The target is a bacterial DUF4258 domain-containing protein.

Target sequence: MPILERIRYAVREQDYRISAHANEEMSEDYLTSEDVEKILLSGQIKKRFSRDPRGTRYEIAGKSTDGRRANVVCRFLPSQVLSIITAFVEEKDRE

Starting minibinder: SDEELERRFQSASSPEELGEALAEIYRRLPPDERRELKEFLEKLGGIDPSLGIDEVLSKFAEKYFNMSSRRKRRFKREVYRLYGFGQ

Co-folded model of the target and the binder:
Amino acid sequence: MPILERIRYAVREQDYRISAHANEEMSEDYLTSEDVEKILLSGQIKKRFSRDPRGTRYEIAGKSTDGRRANVVCRFLPSQVLSIITAFVEEKDRE
Amino acid sequence: SDEELERRFQSASSPEELGEALAEIYRRLPPDERRELKEFLEKLGGIDPSLGIDEVLSKFAEKYFNMSSRRKRRFKREVYRLYGFGQ
Repeated sequence: MPILERIRYAVREQDYRISAHANEEMSEDYLTSEDVEKILLSGQIKKRFSRDPRGTRYEIAGKSTDGRRANVVCRFLPSQVLSIITAFVEEKDRE
Repeated sequence: SDEELERRFQSASSPEELGEALAEIYRRLPPDERRELKEFLEKLGGIDPSLGIDEVLSKFAEKYFNMSSRRKRRFKREVYRLYGFGQ
């Protein structure tokens, strides 16, 4: 199974958790769990952190429910639960 | 451990503390992410890109505590993106 399909399956099964840091960033960017799910279900892999000795992390770029470009960084835990490490909106950083 | 390093990073309250935490994060990163982190710090902190990593870290850490909340959040977001604490 391609990794993006595996990530999307985990999202559909609600088999994921949002880290404390990810919740903080989401609060600052007005992103909800619905936004994270949309980004993962409809987005594309932007970067693979494949040299991480702790396990590969994936940065998925997509759009929030209100159309902003946003990114989610995630990886599978040993338990096979998908951990959302961080999530943020790209355009918010422009000033 | 990642947990200890995350606490040091989050609790850093002086340029010395932040610089030391960033140096450890940098040391643990693979080469590509090291380059990304250095470049990011240079751009966010307005630091001469010809400088070596030790000087970049020191200069960034000195500037960080006077940065806007927006810039501080952008910094933390990028560190978490590149390093990925809590794996």

All structures and effects on binding are predictions from a computer model of the interface, not measurements.

## Candidate 1: Gly52

The first mutation is glycine 52 to serine, in a binder loop with no lasting target contact. Relative to the parent (the best design so far), it is predicted to give an equivalent binder. Serine also stays clear of the target, which probably explains the indifference. Glycine is retained.

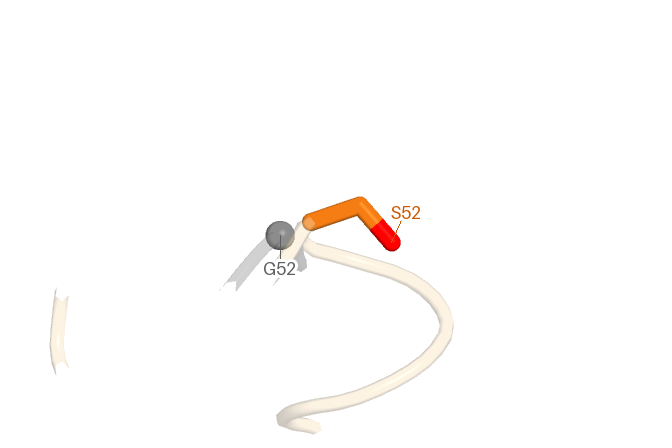
Glycine 52 to serine, with the old residue gray and the new orange; target residues, blue in other close-ups, are too distant to appear. These views use one predicted model apiece and draw its polar contacts as dashes; the text follows the consensus of the predictions, so the two can differ.

## Candidate 2: Gln87

Glutamine 87 to glycine removes the binder's last side chain, which hydrogen-bonds to target Arg54 and rests against Arg54, Arg57, Arg75 and Ile85. Here the mutation keeps predicted binding steady, and the parent stays. New backbone hydrogen bonds, from Gly87 to target Arg75 and from Gly86 to target Ser83, may offset the lost packing.

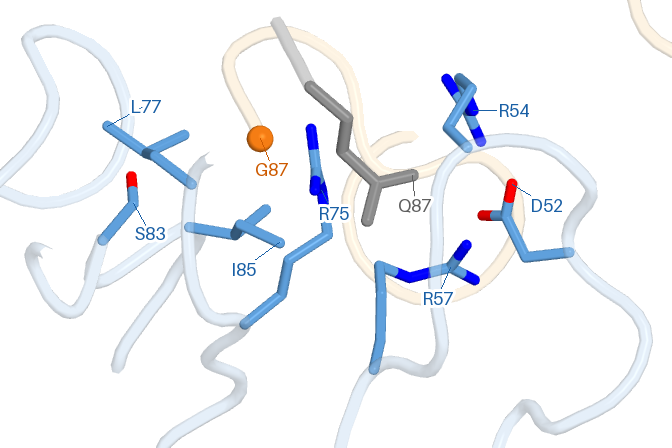
Glutamine 87 to glycine, with target Arg54, Arg57, Arg75, Ser83 and Ile85.

## Candidate 3: Glu33

Glu33, in the binder's third helix, forms a salt bridge with target Lys47 and lies against Phe49. If glutamate 33 is changed to methionine, binding is likely to be poorer. Methionine preserves the contact with the ring but cannot pair with the lysine, suggesting that the charge matters.

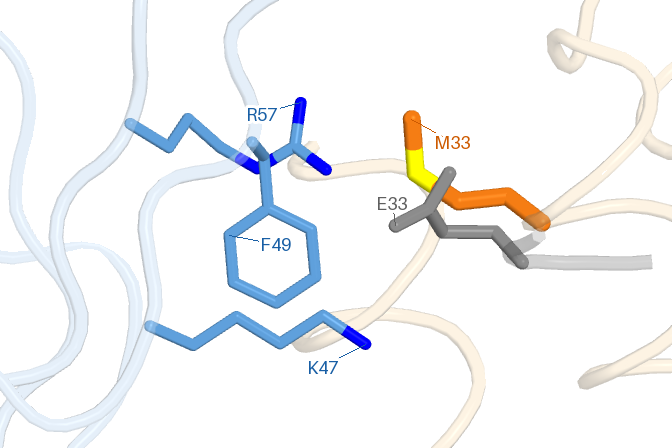
Glutamate 33 to methionine, with target Lys47, Phe49 and Arg57.

## Candidate 4: Arg77

Arginine 77 to leucine replaces a fifth-helix residue that leans on target Glu25 and Phe88. With leucine in place, the modelled binder appears to match the parent, which is kept. Leucine touches the same residues, so arginine's hydrocarbon stem may supply much of its contribution. Nearby, binder Arg73 switches its salt bridge from target Glu28 to Glu25.

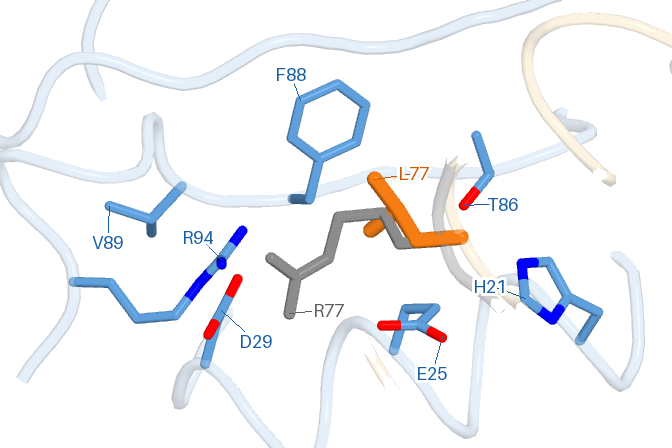
Arginine 77 to leucine, with target His21, Glu25, Phe88 and Arg94.

## Candidate 5: Glu33, Glu36, Tyr83 and Gln87

This candidate combines glutamate 33 to phenylalanine, glutamate 36 to leucine, tyrosine 83 to phenylalanine and glutamine 87 to isoleucine. Both glutamates pair with target Lys47, while Tyr83 and Gln87 contact target Arg54. The set is predicted to be detrimental to binding.

The Lys47 salt bridges disappear and binder Ile87 only grazes the target, although Phe83 keeps the tyrosine's contacts. Lost charge pairing is a plausible cause, but no mutation can be singled out.

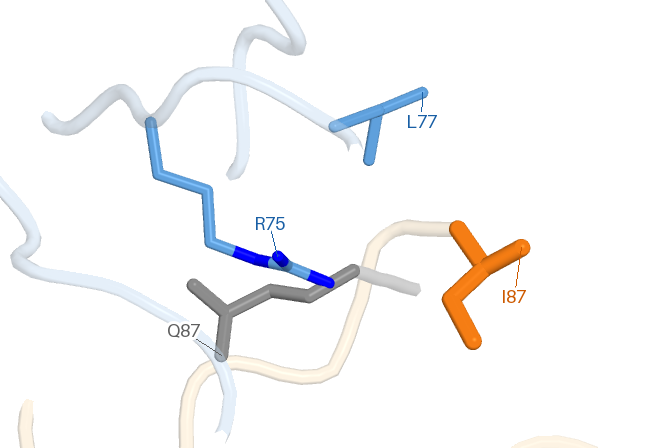
Glutamine 87 to isoleucine near target Arg75 and Leu77, with the parent overlaid on the new pose.

## Candidate 6: Arg73

Arginine 73 to tryptophan alters a fifth-helix residue that lies against target Glu28 in a salt bridge. According to the model, the mutation likely diminishes binding. The indole spreads over target Glu25, Glu28 and Asp29, an acidic patch that presumably prefers a cation to a broad neutral ring.

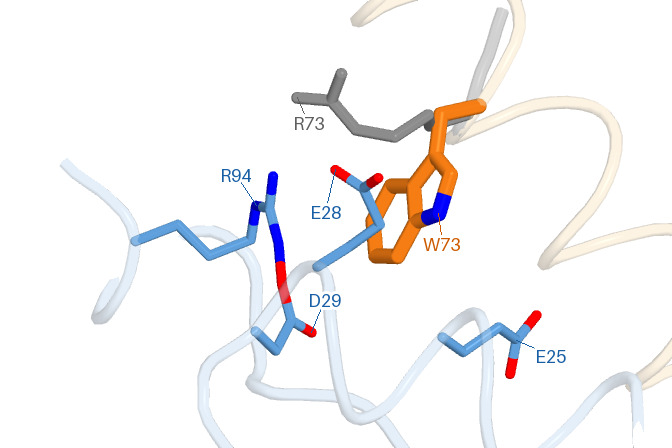
Arginine 73 to tryptophan, with target Glu25, Glu28 and Asp29.

## Candidate 7: Leu82

Leucine 82 to glutamate changes the end of the fifth helix, where the backbone hydrogen-bonds to target Arg57. Relative to the parent, this makes a poorer binder in the prediction. The hydrogen bond survives, but binder Arg81 approaches the like-charged target Lys47 and binder Gln87 loses packing. Similar shifts are tolerated in candidate 4, so the contacts leave the cause unclear.

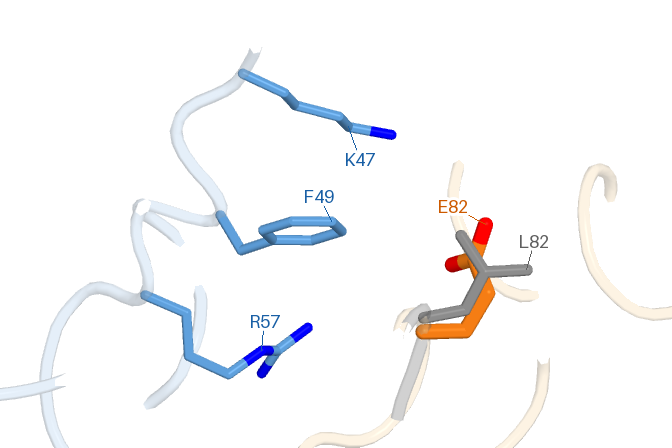
Leucine 82 to glutamate, with target Lys47, Phe49 and Arg57.

## Candidate 8: Arg70, Tyr80, Arg81 and Phe85

The mutations are arginine 70 to histidine, tyrosine 80 to threonine, arginine 81 to glutamate and phenylalanine 85 to tyrosine. In the parent, Arg70 has no stable partner, Tyr80 meets target His21, and Phe85 skims target Arg54 and Ile85. Arg81 pairs with target Glu59, lies on Phe88 and makes a backbone hydrogen bond to Arg57.

Here the mutations lower predicted binding sharply, and the model cannot place the binder reliably. A carboxylate facing target Glu59 should be repelled, though the other changes may contribute.

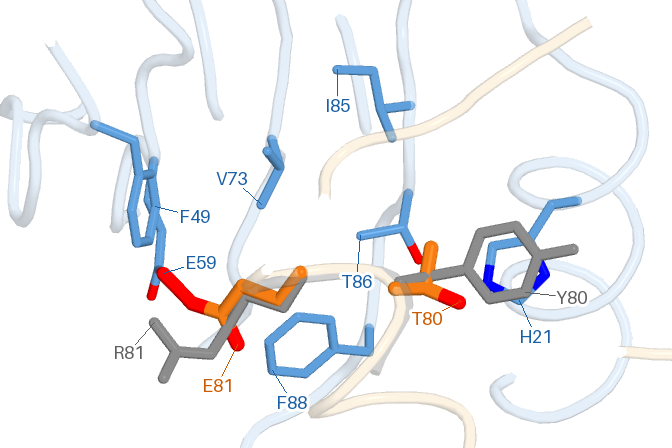
Arginine 81 to glutamate and tyrosine 80 to threonine, with target His21, Glu59 and Phe88.

## Candidate 9: Asp2, Arg81, Phe85 and Gln87

Aspartate 2 to glutamate accompanies arginine 81 to aspartate, phenylalanine 85 to isoleucine and glutamine 87 to leucine. Asp2, in the first helix, pairs with target Arg54, which binder Phe85 and Gln87 also reach; Arg81 pairs with target Glu59. If these mutations are made, binding is expected to be far poorer. No dependable binding mode emerges. An acid at position 81 is again a suspect, though it is not tested alone.

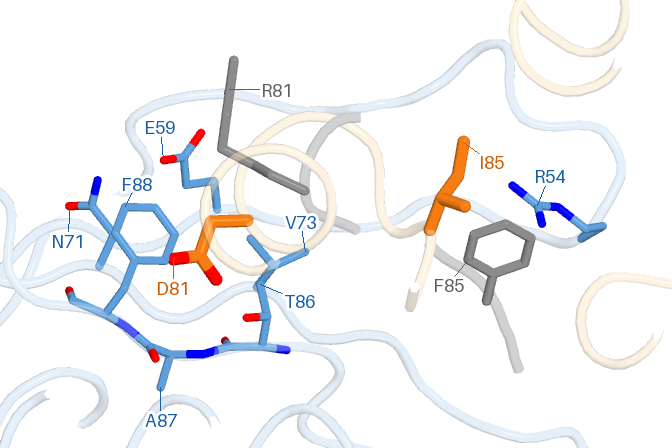
Arginine 81 to aspartate and phenylalanine 85 to isoleucine, overlaid on the parent's pose, with target Arg54, Glu59 and Phe88.

## Candidate 10: Tyr80, Leu82, Gly84 and Gln87

This candidate joins tyrosine 80 to tryptophan, leucine 82 to isoleucine, glycine 84 to proline and glutamine 87 to glutamate. Tyr80 touches target His21, the Leu82 and Gly84 backbones bond to target Arg57 and Arg54 respectively, and Gln87 lies among the target's arginines. With these mutations in place, the binder is predicted to outbind the parent, and it becomes the new parent.

Trp80 and Ile82 keep their predecessors' contacts. Pro84 settles against target Arg57, while the backbone bond to target Arg54 passes to binder Gly86. Glu87 forms a salt bridge with target Arg17 and a backbone bond to Arg75. Proline may stiffen the tail in a useful shape, but this comparison cannot apportion the credit.

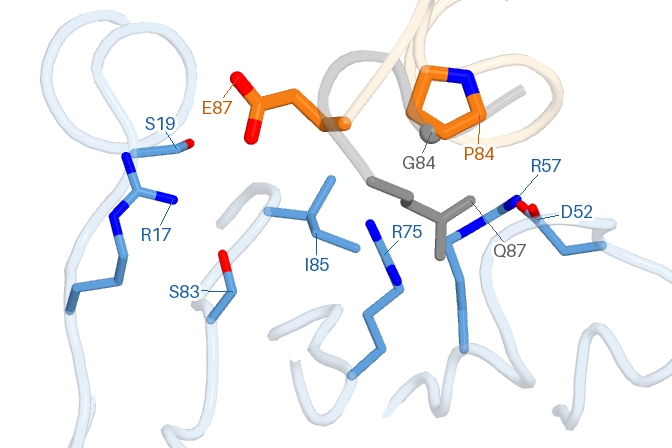
Glutamine 87 to glutamate and glycine 84 to proline, with target Arg17, Arg57, Arg75 and Ile85.

## Candidate 11: Asp2

Aspartate 2 to glutamate, now alone, lengthens the side chain that pairs with target Arg54. The mutation is computed to be beneficial for binding and is carried forward. The salt bridge actually fades to a marginal contact, so local chemistry does not explain the gain. Binder Arg70 no longer sits close to target Arg94, which may relieve some repulsion.

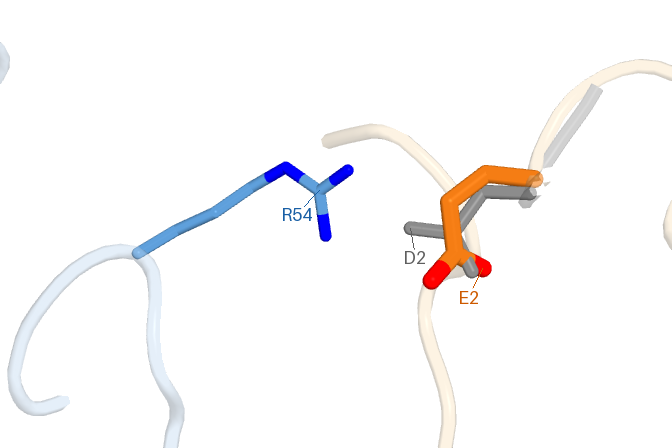
Aspartate 2 to glutamate, with target Arg54.

## Candidate 12: Arg70

Arginine 70 to lysine changes a fifth-helix residue that now forms a salt bridge with target Glu91. By the model's account, it likely has no effect on binding, and arginine stays. Lysine gives up the bridge and only brushes target Glu95. The bridge may be worth little, or new packing of the binder's tail on target Ile85 may compensate.

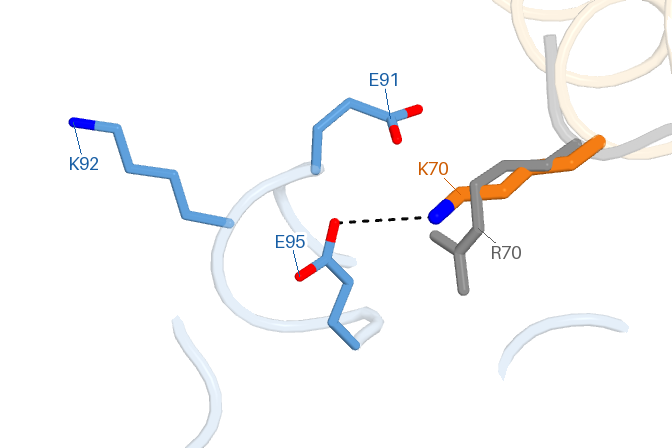
Arginine 70 to lysine, with target Glu91, Lys92 and Glu95.

## Candidate 13: Glu33, Arg71, Arg81 and Glu87

The mutations are glutamate 33 to arginine, arginine 71 to isoleucine, arginine 81 to glutamine and glutamate 87 to proline. Arg71 has no persistent contact, whereas the others pair with target Lys47, Glu59 and Arg17, respectively. Relative to the parent, the result is predicted to be a far poorer binder. Its position on the target becomes uncertain, plausibly because several charge pairs are removed together.

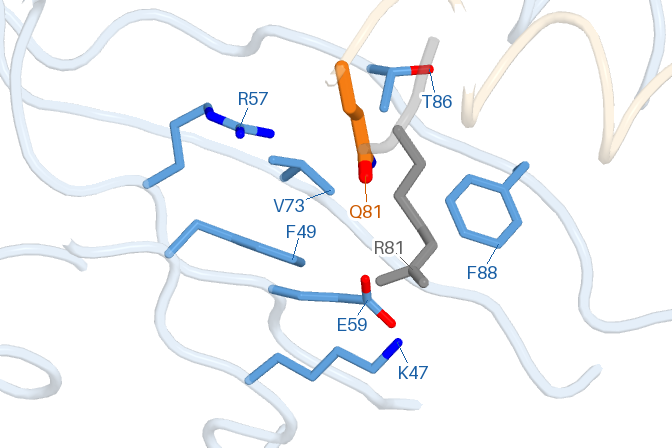
Arginine 81 to glutamine, with target Phe49, Arg57, Glu59 and Phe88.

## Candidate 14: Phe85

Phenylalanine 85 to tryptophan enlarges a tail residue that only grazes target Arg54. Here the mutation lowers predicted binding. Tryptophan is just as peripheral, and binder Trp80 even gains contacts with target Ile85 and Thr86, so the interface offers no clear explanation.

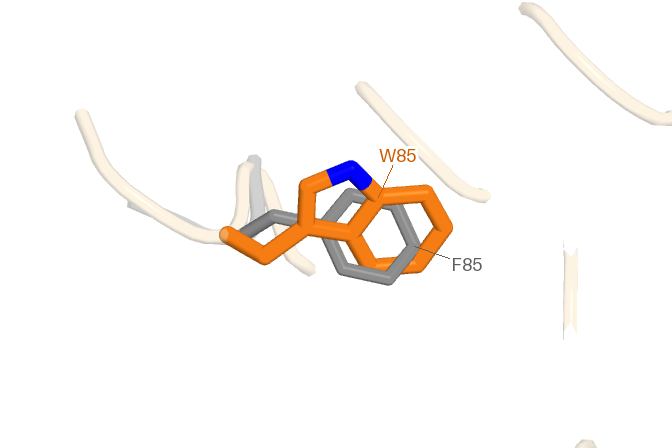
Phenylalanine 85 to tryptophan, with no target residue near enough to draw.

## Candidate 15: Phe85 again

Phenylalanine 85 to tyrosine adds a hydroxyl to the same ring near target Arg54. If this mutation is made, binding is expected to be poorer. Tyrosine makes no sustained target contact. Since both larger rings fare worse, phenylalanine may help shape the binder's own tail, although the contacts do not show this.

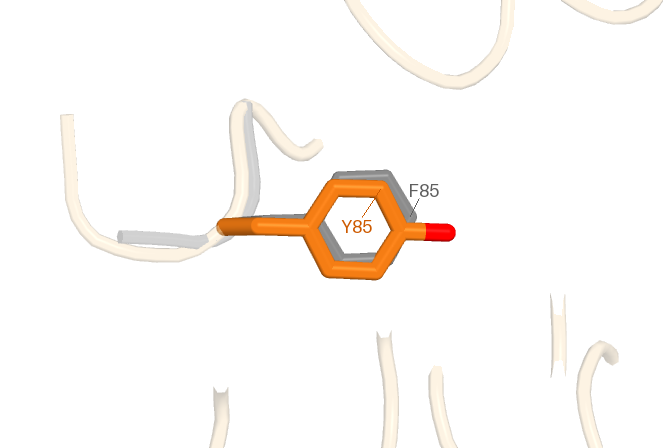
Phenylalanine 85 to tyrosine, with no target residue within drawing range.

## Candidate 16: Glu87

Glutamate 87 to leucine replaces a residue with a salt bridge to target Arg17 and a backbone bond to Arg75. With leucine in place, the modelled binder appears to outbind the parent, and it takes over that role.

The backbone bond persists, leucine nestles against target Ser19 and Ile85, and binder Pro84 also reaches that isoleucine. This small nonpolar cluster may be worth more than a salt bridge at a chain end, where water competes for the charges.

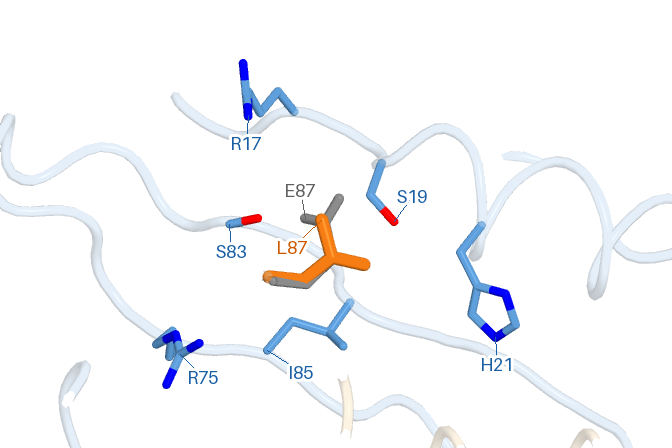
Glutamate 87 to leucine, with target Arg17, Ser19, Arg75 and Ile85.

## Candidate 17: Arg77, Trp80, Arg81 and Leu87

This candidate combines arginine 77 to alanine, tryptophan 80 to phenylalanine, arginine 81 to methionine and leucine 87 to isoleucine. The arginines lie on target Phe88 and pair with Glu25 and Glu59, respectively. Trp80 touches target His21, and Leu87 touches target Ser19 and Ile85.

The set is predicted to be highly detrimental to binding, and no trustworthy arrangement of the complex is found. Methionine can mimic arginine's stem but not its charge, which may be part of the cause.

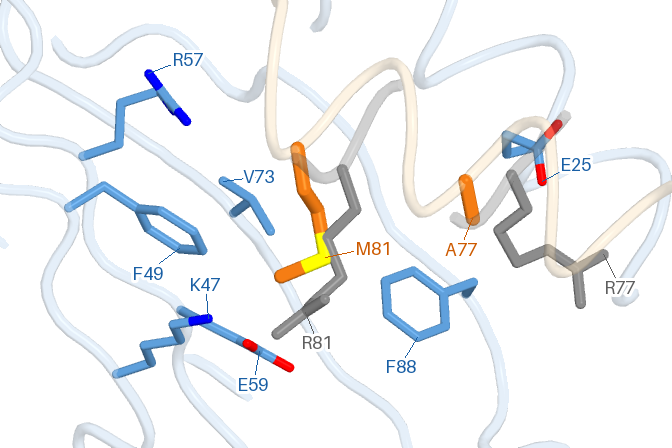
Arginine 81 to methionine and arginine 77 to alanine, with target Glu25, Phe49, Glu59 and Phe88.

## Candidate 18: Pro84

Proline 84 to glycine restores the starting residue where the ring now rests on target Arg57 and Ile85. The model indicates that this likely diminishes binding greatly. Binder Gly84 and Tyr83 resume their backbone bonds to target Arg54, while Leu87 loses its hold on target Ser19 and Arg75. This single mutation isolates proline's value in this parent, which probably comes from both its packing and its restraint of the tail.

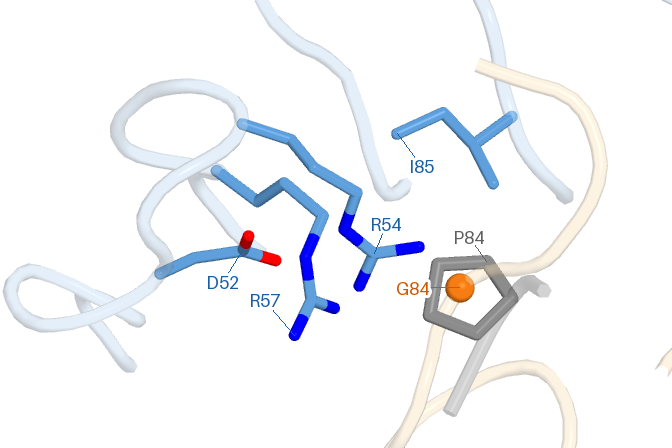
Proline 84 to glycine, with target Asp52, Arg54, Arg57 and Ile85.

## The resulting design

The best design is candidate 16, which is predicted to bind far better than the start. It carries aspartate 2 to glutamate, tyrosine 80 to tryptophan, leucine 82 to isoleucine, glycine 84 to proline and glutamine 87 to leucine.

Final sequence: SEEELERRFQSASSPEELGEALAEIYRRLPPDERRELKEFLEKLGGIDPSLGIDEVLSKFAEKYFNMSSRRKRRFKREVWRIYPFGL

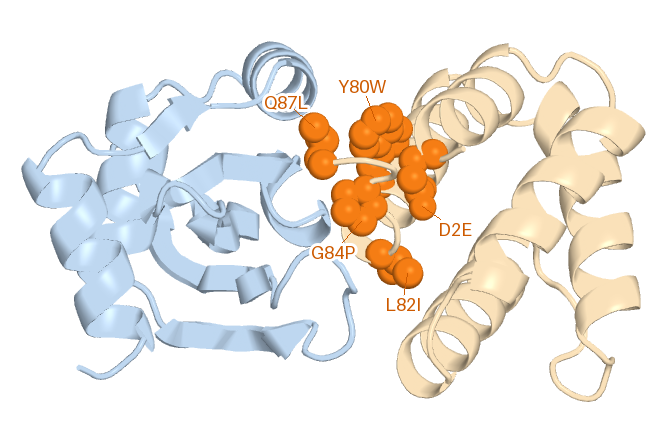
The final complex, with the target pale blue, the binder pale orange and the side chains that differ from the start as orange spheres.

## What the target asks of a binder

The predictions favor a basic fifth helix facing the target's acids, with Arg73 at target Glu28 and Arg81 at target Glu59, Phe49 and Phe88. Every candidate lacking Arg81 fares far worse, although each carries other mutations too. Position 77 tolerates leucine, and position 70 lysine. Trp80 against target His21 and Ile82 beside target Arg57 belong to the best design, but neither is tested alone. On the third helix, the favored residues are glutamates at 33 and probably 36, facing target Lys47.

In the binder's tail, the predictions favor a rigid proline at 84, phenylalanine at 85 and a nonpolar leucine at 87 against target Ile85. Glutamate is preferred at position 2, for reasons that remain unclear. The changes to avoid are removing the charge at 33, 73 or 81, placing an acid at 82, enlarging the ring at 85 and returning to a flexible glycine at 84.